Side-chain changes in an antibody Fv designed against an Enterococcus DUF695 protein

The target is a DUF695 domain-containing protein from Enterococcus, and the sequence shown may be a single domain of it. The site spans strands, short helical segments and loops, and mixes acidic side chains with hydrophobic patches.

Target sequence: MMEISESKSMRGKMFSIRFTNKRHVYFLRKCVFPINYTLKQVENYLHNSLNIVKETLEILDATNVLIMDGFKRSNESTDNTLIDAYWIDAEQYIIELNYTNKVDYIILIANIDTELDAVEKFVKSEYPNSQFTIEHYDEAWIVKS

Starting Fv: VH: DVQLKQSGPGLVQPSQSLSITCTVSGFSRTIGRIHWVRQSPGKGLEWLGVIFKLEKKIYNAAFISRLTISKDNSKSQVFFKMNSLQANDTGIYYCGRERYNRVLLYWGQGTSVTVSS VL: DIQMTQTTSSLSASLGDRVTISCRASQDVIEFLNWYQQKPDGTVKLLIYYANNRQSGVPSRFSGSGSGTDYSLTISNLEQEDIATYFCQQHLSYPLTFGGGTKLEIK

Predicted complex (target, then binder):
């Protein structure tokens, strides 16, 4: 049985986060939230989940994304860390959608262990009238609800 | 269970090429996040490079001119090839699978390589 | 590139001791610091990630600490099976870099 209009996907917003300390060292992380989170909620979540690692953070941008499996709690081990309690490891896929006279791009977020052919099947189901190519980017974190 | 098994020759002559195969089991069919690290008596552990699912690769700049990482998903294998070996390339070569964020959770057993002078 | 330094290359201790292995980064790694154990047979496993997060299945006598450029691995109540070489590794940026290792021996 195939779900037609409601796939298991969910719309979200991916934030590029710069973490900076007093020594001017920084790095970037991509963090994915439900589309309706306020900026305050995003900031609070980031501070709570990363307070032992990062002292200063800056939200650089936000990009609309499609999340293949939605937002859900991981059933992974709980004997360790704030990171695992707050985040699901995921990967970004940039999907180039080719139509007759138009090219569109979407960003698809899938959990780290998702098979590539599952990604391909998902894109075919969501965009049956397009040809597409998939480019893989690394590293994203999906909020746990 | 996740396992990485390595194979390859242990003795290599100077200026020849080293080839190591890392066979990956217990993972998805599309191989990604496989790193290579070597250990030498003089330099300890050195990261050499990584291959991702769609064959994106990142190499340590010191090795990029003579290192090639490739894979065959159908055989569950990742291939490491390094050209122009010299005596200081002697060491133990490991493949490792990243779980996330460059944390190497699973390691192969290592391949001991000697480059005779 | 970020250089990782373990000043102590070898360390002798007695069973039951508490030992601390130090690691210094050439710049702030923002606690993106892993610890690995390499047994004498060459087997390598992850002990600690993100400076102080113990990997599942690692005994509680292993703990990590530190911030900025200075990090430590502590082994409490040293056991015979802890004979190994211990490496730190920064995982903030490429190229990934490792400390020189600290070989732990039992007296």
């Amino acid at each position: 049985m195939m779900e037609i209009s409601e796939s298991k996907s969910m719309r979200g917003k991916m934030f590029s986060i710069r973490f900076t300390n007093k020594r001017h060292v920084y790095f970037l992380r991509k963090c994915v939230f439900p589309i309706n989170y306020t900026l305050k909620q995003v900031e609070n979540y980031l501070h709570n989940s990363l307070n032992i690692v990062k002292e200063t953070l800056e939200i650089l941008d936000a990009t609309n994304v499609l999340i293949m499996d939605g937002f859900k709690r991981s059933n992974e081990s709980t004997d360790n860390t704030l990171i695992d309690a707050y985040w699901i490891d995921a990967e970004q896929y940039i999907i180039e959608l080719n139509y007759t006279n138009k090219v569109d791009y979407i960003i698809l977020i899938a959990n780290i262990d998702t098979e590539l052919d599952a990604v391909e099947k998902f894109v075919k189901s969501e965009y049956p009238n397009s040809q597409f190519t998939i480019e893989h980017y690394d590293e994203a974190w999906i909020v746990k609800s | 269970d996740v396992q990485l098994k390595q194979s390859g020759p242990g003795l290599v002559q100077p200026s020849q090429s080293l080839s190591i195969t890392c066979t990956v089991s217990g993972f998805s069919r599309t191989i990604g996040r496989i790193h290579w690290v070597r250990q030498s008596p003089g330099k300890g552990l050195e990261w050499l490079g990584v291959i991702f699912k769609l064959e994106k690769k990142i190499y340590n700049a010191a090795f990029i001119s003579r290192l090639t990482i490739s894979k065959d998903n159908s055989k569950s294998q990742v291939f490491f090839k390094m050209n122009s070996l010299q005596a200081n390339d002697t060491g133990i070569y490991y493949c490792g699978r990243e779980r996330y964020n460059r944390v190497l959770l699973y390691w192969g057993q290592g391949t001991s390589v000697t480059v005779s002078s | 590139d970020i250089q990782m330094t373990q000043t102590t290359s070898s360390l002798s201790a007695s069973l039951g001791d508490r030992v601390t292995i130090s690691c210094r980064a050439s710049q702030d790694v923002i606690e993106f610091l892993n610890w690995y154990q390499q047994k004498p047979d060459g087997t390598v496993k992850l002990l600690i990630y993100y400076a102080n997060n113990r990997q599942s299945g690692v005994p509680s006598r292993f703990s990590g600490s530190g911030s900025g450029t200075d990090y430590s691995l502590t082994i409490s109540n040293l056991e015979q099976e802890d004979i190994a070489t211990y490496f730190c590794q920064q995982h903030l940026s490429y190229p990934l870099t490792f400390g020189g290792g600290t070989k732990l021996e039992i007296k």

Binder residues carry the prefix HC (heavy chain) or LC (light chain), and residues without a prefix belong to the target. Numbering is sequential along each chain and follows no antibody scheme. In the starting model, the heavy-chain CDRs face Asp89, Glu91, Glu139 and the stretch from Ile112 to Asp117, while the light chain covers Val25 to Phe27 and the region around Ile83. All structures and outcomes here are computed, so each verdict rests on a predicted interface and not on an experiment. Each step is built on the best design so far and compared with it.

Step 1. HC N101T in CDR-H3 is paired with LC Y94K in CDR-L3. HC Asn101 rests against Trp141, while LC Tyr94 has no consistent partner on the target. The pair is predicted to boost binding, and both changes are carried forward. HC Thr101 hydrogen-bonds to the target's Arg29, and HC Thr30 gains hydrogen bonds to Glu115 and the Leu116 backbone, although some polar contacts elsewhere are lost. LC Lys94 also makes no lasting contact, so the threonine is the likelier contributor, but neither change is tested alone.

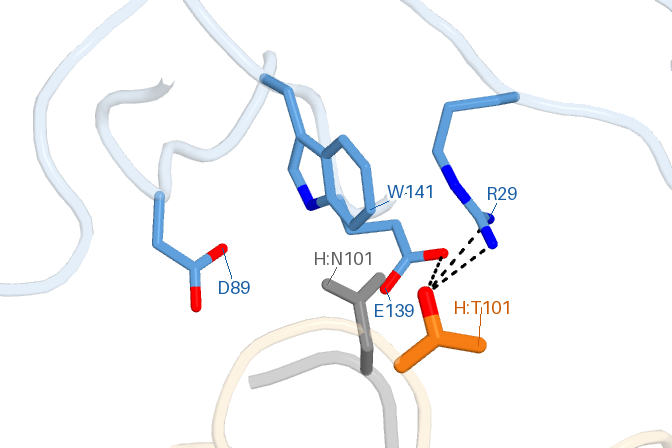
HC N101T beside the target's Arg29, Asp89, Glu139 and Trp141, with the old side chain in gray, the new one in orange and target residues in blue. Dashes in these pictures mark polar contacts in a single prediction; the discussion ignores those that don't recur across predictions.

Step 2. The changes are HC R29L in CDR-H1 and HC Y100E in CDR-H3. HC Arg29 lies against Glu115 and bonds to it through its own backbone. HC Tyr100 sits on Ile83, Asp84 and Asp89, hydrogen-bonding to both aspartates. Predicted binding is greatly diminished, and the pair is dropped. The pose shifts, HC Leu29 loses touch with the target, and HC Glu100 lies close to both aspartates. Repulsion between carboxylates plausibly accounts for part of the loss.

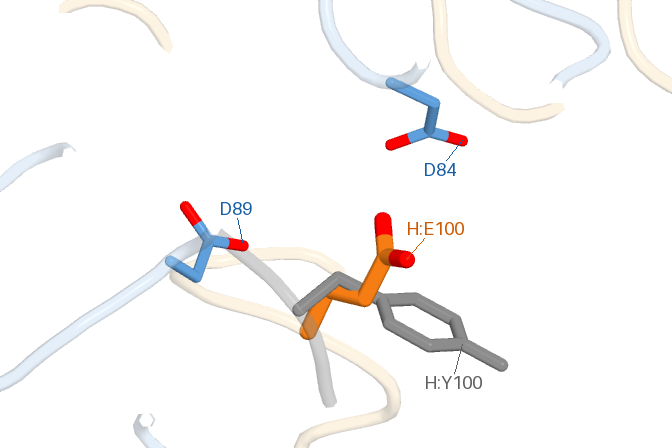
HC Y100E near Asp84 and Asp89, with the old binder laid onto the new pose.

Step 3. LC I30V and LC F32Y both fall in CDR-L1. LC Ile30 spans Asn21, Val25, Tyr26 and Phe27, and LC Phe32 also meets Phe27. Together they are predicted to diminish binding, so neither is kept. LC Val30 reaches only Val25 and Phe27, while LC Tyr32 retains Phe27 and adds a hydrogen bond to the target's Arg29. That bond may not repay the packing given up by the shorter valine.

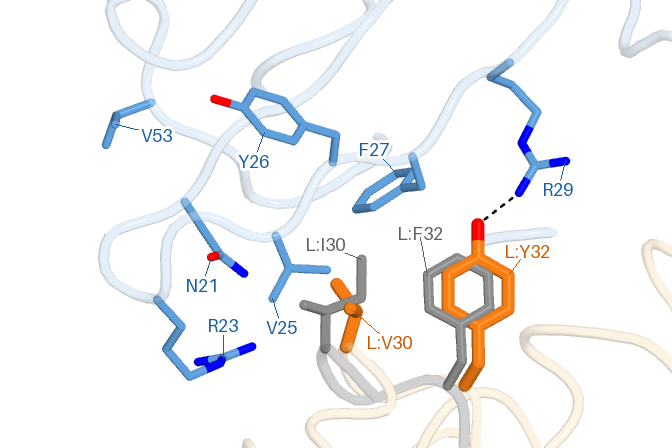
LC I30V and LC F32Y with the target's Asn21, Val25, Tyr26, Phe27 and Arg29.

Step 4. HC K53R in CDR-H2 accompanies LC E31G in CDR-L1. HC Lys53 forms a salt bridge with Glu91 and hydrogen bonds to the backbone of Ile112 and Thr114, whereas LC Glu31 only grazes Arg23 and Ile52. This step is predicted to diminish binding sharply and is discarded. The variant cannot be placed reliably on the target. The broad guanidinium group may fit poorly where lysine's compact ammonium group sits, and glycine may loosen CDR-L1.

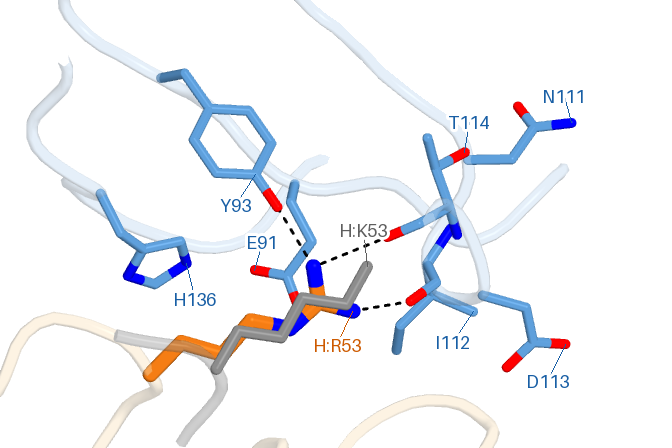
HC K53R among Glu91, Tyr93, Ile112, Asp113 and Thr114.

Step 5. HC R33I in CDR-H1 is combined with HC L105H in CDR-H3. HC Arg33 forms salt bridges with Asp89 and Glu91, bonds to the Ala90 backbone and leans on Ile112. HC Leu105 merely brushes Asp79. The prediction is for much diminished binding, and the best design so far stands. No dependable pose emerges, but isoleucine can supply none of the arginine's polar side-chain contacts, which is a likely cost.

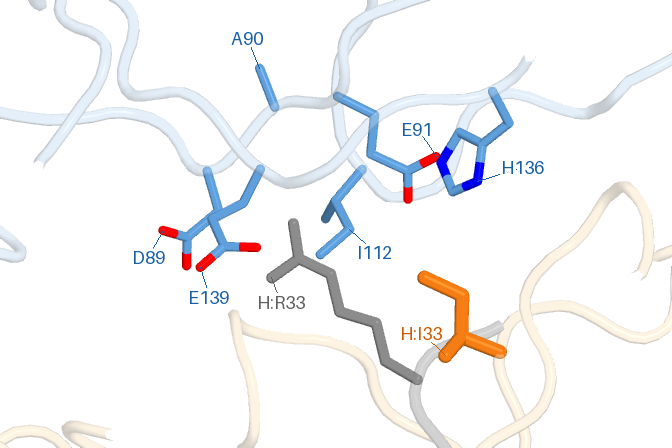
HC R33I with Asp89, Ala90, Glu91 and Ile112.

Step 6. HC R99L in CDR-H3 comes with LC I30V. HC Arg99 pairs with Asp79, Asp84 and Asp89 and lies against Ile112, while LC Ile30 covers Asn21 and Val25 to Phe27. Modelled binding is diminished, and both changes are set aside. In a shifted pose, HC Leu99 scarcely reaches Ile112 and Asp113, LC Val30 keeps only Phe27, and HC Thr30 loses its bonds to Glu115. Lost charge pairing and thinner packing could each contribute.

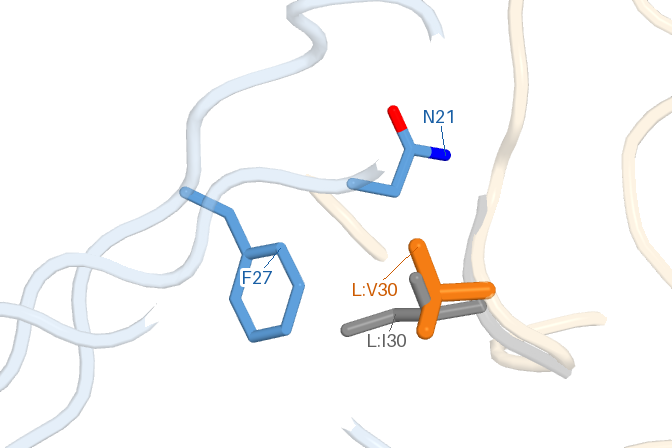
LC I30V near Asn21 and Phe27, with the old binder superposed on the new pose.

Step 7. HC S28R in CDR-H1 and HC L54H in CDR-H2 are made together. HC Ser28 touches Asp113 and hydrogen-bonds to Glu115, and HC Leu54 nestles against Leu116 and His136. The combination is predicted to diminish binding severely and is not retained. Its placement is too uncertain for contacts to be read. Arginine may be too bulky for the serine's position despite the nearby acids, or histidine too polar beside Leu116.

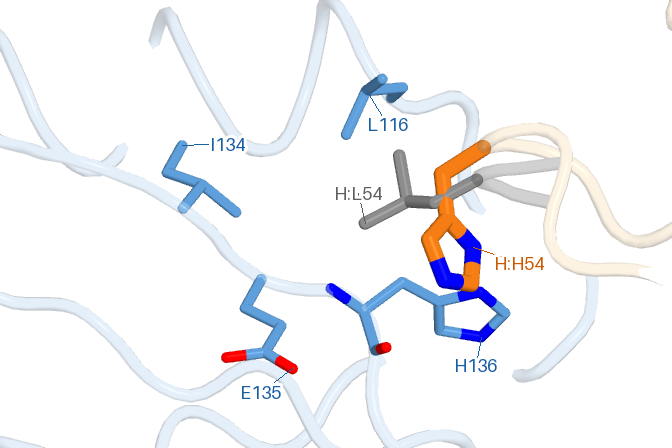
HC L54H with Leu116, Ile134, Glu135 and His136.

Step 8. HC R33K and HC R99N replace two arginines that share Asp89 and between them also engage Asp79, Asp84 and Glu91. Computed binding is greatly diminished, so both arginines stay. The model finds no trustworthy arrangement for this complex. Lysine keeps the charge but offers fewer hydrogen-bond donors, and asparagine is short and neutral, so the pair probably leaves the acidic cluster poorly satisfied.

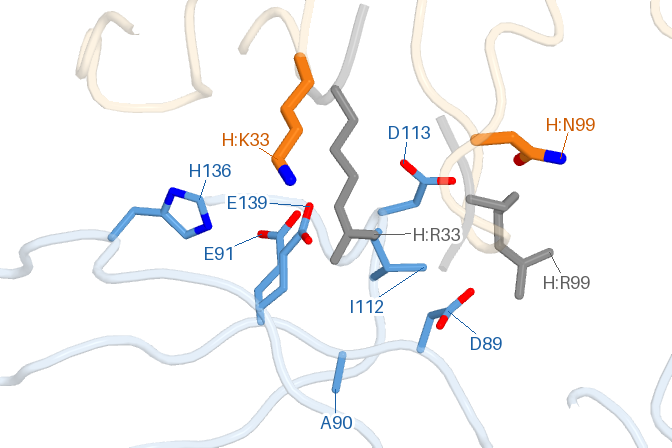
HC R33K and HC R99N with Asp89, Ala90, Glu91, Ile112 and Asp113.

Step 9. HC S28N is joined by LC N53V in CDR-L2. HC Ser28 contacts Asp113 and Glu115, while LC Asn53 makes only glancing contact with Leu82. These changes are predicted to diminish binding and are left behind. The pose moves, and LC Val53 settles against Asp79, Thr81 and Asp84. However, HC Asn28 hardly meets Glu115, and HC Arg29 and HC Thr30 lose their backbone bonds to it. The loosening of CDR-H1 may outweigh the new packing.

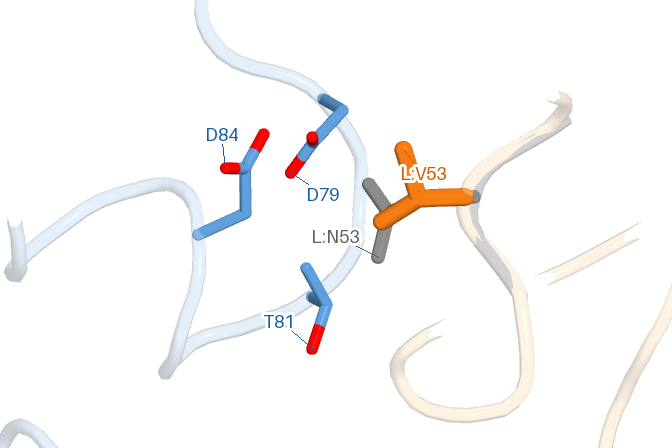
LC N53V near Asp79, Thr81 and Asp84, with the old binder laid onto the new pose.

Step 10. HC S28D replaces the serine bonded to Glu115, and HC Y100I replaces the tyrosine bonded to Asp84 and Asp89. Binding is diminished in the prediction, and neither change is adopted. With the binder repositioned, HC Asp28 puts a negative charge beside Glu115, HC Ile100 touches only Asp89, and HC Arg99 loses its salt bridge to Asp89. Repulsion and loss of the phenol group are both reasonable explanations.

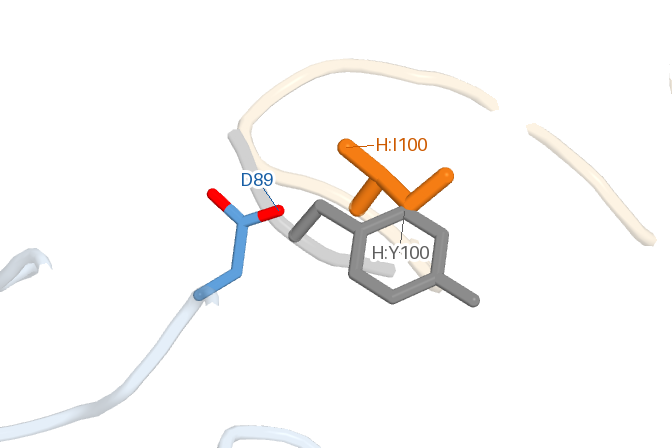
HC Y100I beside Asp89, with the old binder overlaid on the new pose.

Step 11. HC Y100P is tried with LC D28W in CDR-L1. HC Tyr100 covers Ile83, Asp84 and Asp89. LC Asp28 hydrogen-bonds to Asn21, forms a salt bridge with Arg23 and touches Val25. The step is predicted to diminish binding, leaving the best design so far in place. The pose shifts, HC Pro100 has little contact with Asp89, and LC Trp28 simply lies against Asn21. The loss probably reflects the polar contacts surrendered at one or both positions.

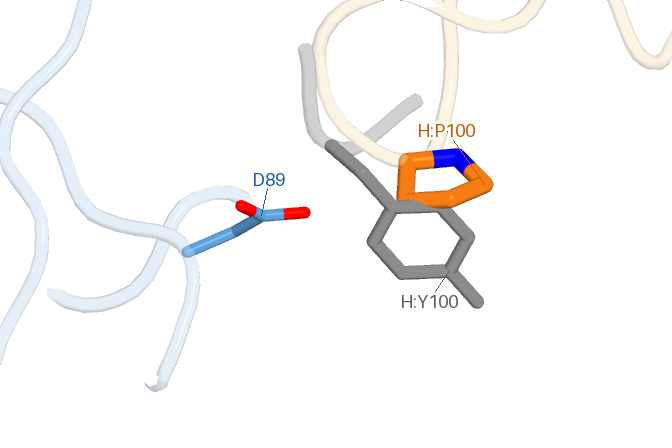
HC Y100P beside Asp89, with the old binder superposed on the new pose.

Step 12. HC L54R is coupled with HC Y106T in CDR-H3. HC Leu54 rests on Leu116 and His136, and HC Tyr106 hydrogen-bonds to Asp79. Expected binding is steeply diminished, and the pair is rejected. No pose is predicted with confidence. As in step 7, a polar side chain may be unwelcome beside Leu116, and threonine is probably too short to reach Asp79.

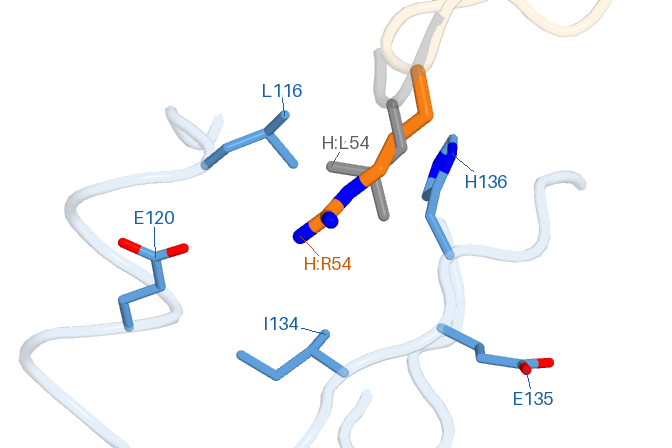
HC L54R with Leu116, Glu120, Ile134, Glu135 and His136.

Step 13. HC R29M alters the residue lying against Glu115, and HC R99K alters the one paired with Asp79, Asp84 and Asp89. Predicted binding is essentially unchanged, and the changes are not carried forward. The pose shifts, with HC Met29 still against Glu115 and HC Lys99 only skimming Ile112 and Asp113. HC Arg33 gains a salt bridge to Asp113, and HC Thr101 gains hydrogen bonds to Asp89. These may offset the lost salt bridges of HC Arg99, which appear dispensable in this setting.

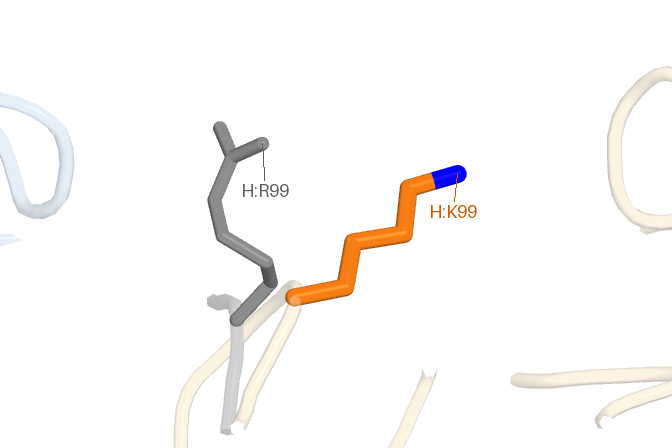
HC R99K with the old binder laid onto the new pose, and no target residue close enough to be drawn.

Step 14. HC T30H in CDR-H1 is made alongside LC Y50E in CDR-L2. HC Thr30 hydrogen-bonds to Glu115 and the Leu116 backbone, while LC Tyr50 lies across Ile52 and Ile83. The two are predicted to diminish binding greatly and are dropped. The complex has no reliable geometry to inspect. Histidine may disrupt the threonine's close bonding, and glutamate would be a poor partner for two isoleucines.

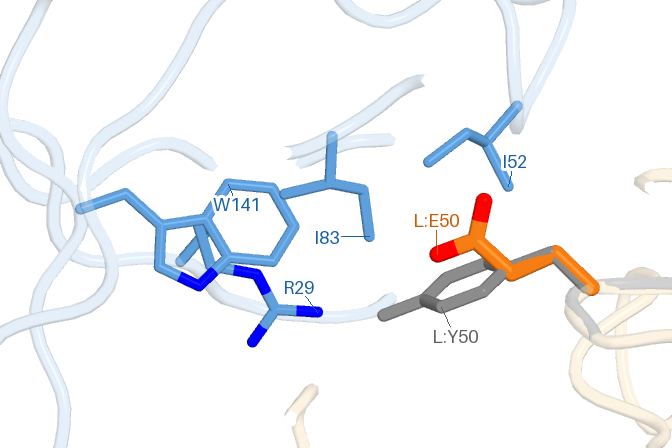
LC Y50E with the target's Arg29, Ile52, Ile83 and Trp141, the variant being laid onto the earlier design's pose.

Step 15. HC K56R in CDR-H2 is paired with HC E98Q in CDR-H3. HC Lys56 has no regular contact with the target, and HC Glu98 sits near the like-charged Glu139. The changes are predicted to boost binding, and both are kept. HC Arg56 likewise finds no stable partner, and HC Gln98 only just meets Glu139. No strong new contact explains the gain. Relief of repulsion is the likeliest reason, although the added net positive charge or the arginine may also matter.

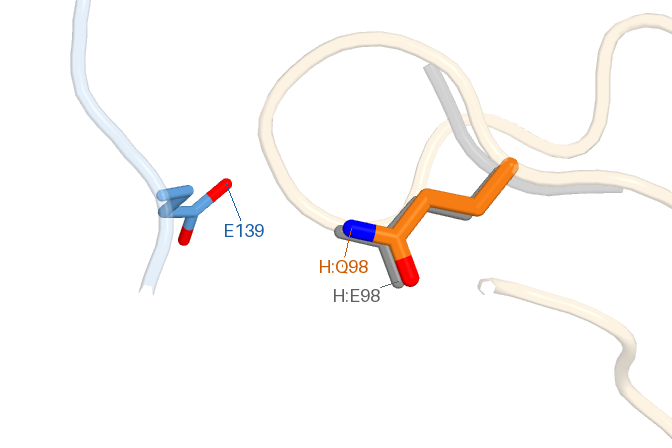
HC E98Q beside Glu139.

The best design overall comes from step 15 and carries HC K56R, HC E98Q, HC N101T and LC Y94K. Together these are predicted to boost binding greatly over the start, and the modelled interface is moderately confident. In it, HC Thr101 hydrogen-bonds to Glu139 instead of the target's Arg29.

Final Fv: VH: DVQLKQSGPGLVQPSQSLSITCTVSGFSRTIGRIHWVRQSPGKGLEWLGVIFKLERKIYNAAFISRLTISKDNSKSQVFFKMNSLQANDTGIYYCGRQRYTRVLLYWGQGTSVTVSS VL: DIQMTQTTSSLSASLGDRVTISCRASQDVIEFLNWYQQKPDGTVKLLIYYANNRQSGVPSRFSGSGSGTDYSLTISNLEQEDIATYFCQQHLSKPLTFGGGTKLEIK

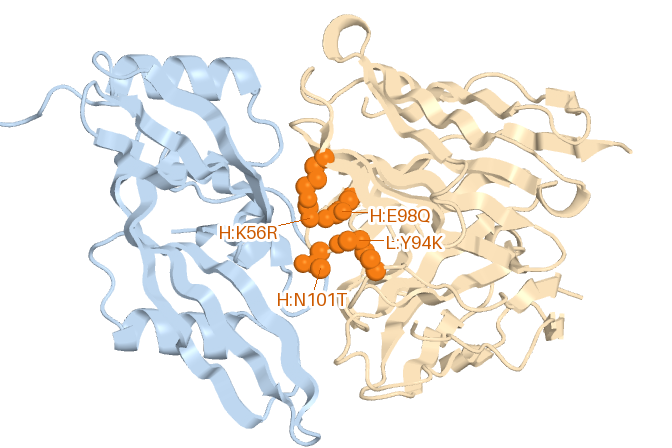
The whole final complex, with the target in pale blue, the binder in pale orange and side chains that differ from the start as orange spheres.

Against this target, the predictions favor a heavy chain that meets the acidic surface with well-fitted positive side chains: HC Arg33 at Asp89 and Glu91, HC Lys53 at Glu91, and HC Arg97 at Asp113, though that last position is never varied. HC position 99 accepts arginine or, in one pairing, lysine, whereas arginine–lysine exchanges at HC positions 33 and 53 occur only in designs that fare far worse. Small hydroxyl side chains at HC positions 28 and 30 suit Glu115, tyrosine at HC position 100 spans Ile83, Asp84 and Asp89, and neutral polar residues at HC positions 98 and 101 suit the surroundings of Glu139. Hydrophobic packing comes from HC Leu54 on Leu116, LC Ile30 and LC Phe32 around Phe27, and LC Tyr50 on Ile52 and Ile83, with LC Asp28 pairing with Arg23. Because every step makes two changes, these preferences for single positions are inferences. On balance, the predictions favor avoiding carboxylates beside Asp84, Asp89, Glu115 or Glu139, polar or shortened side chains on the hydrophobic patches, and bulky replacements for the small residues of CDR-H1.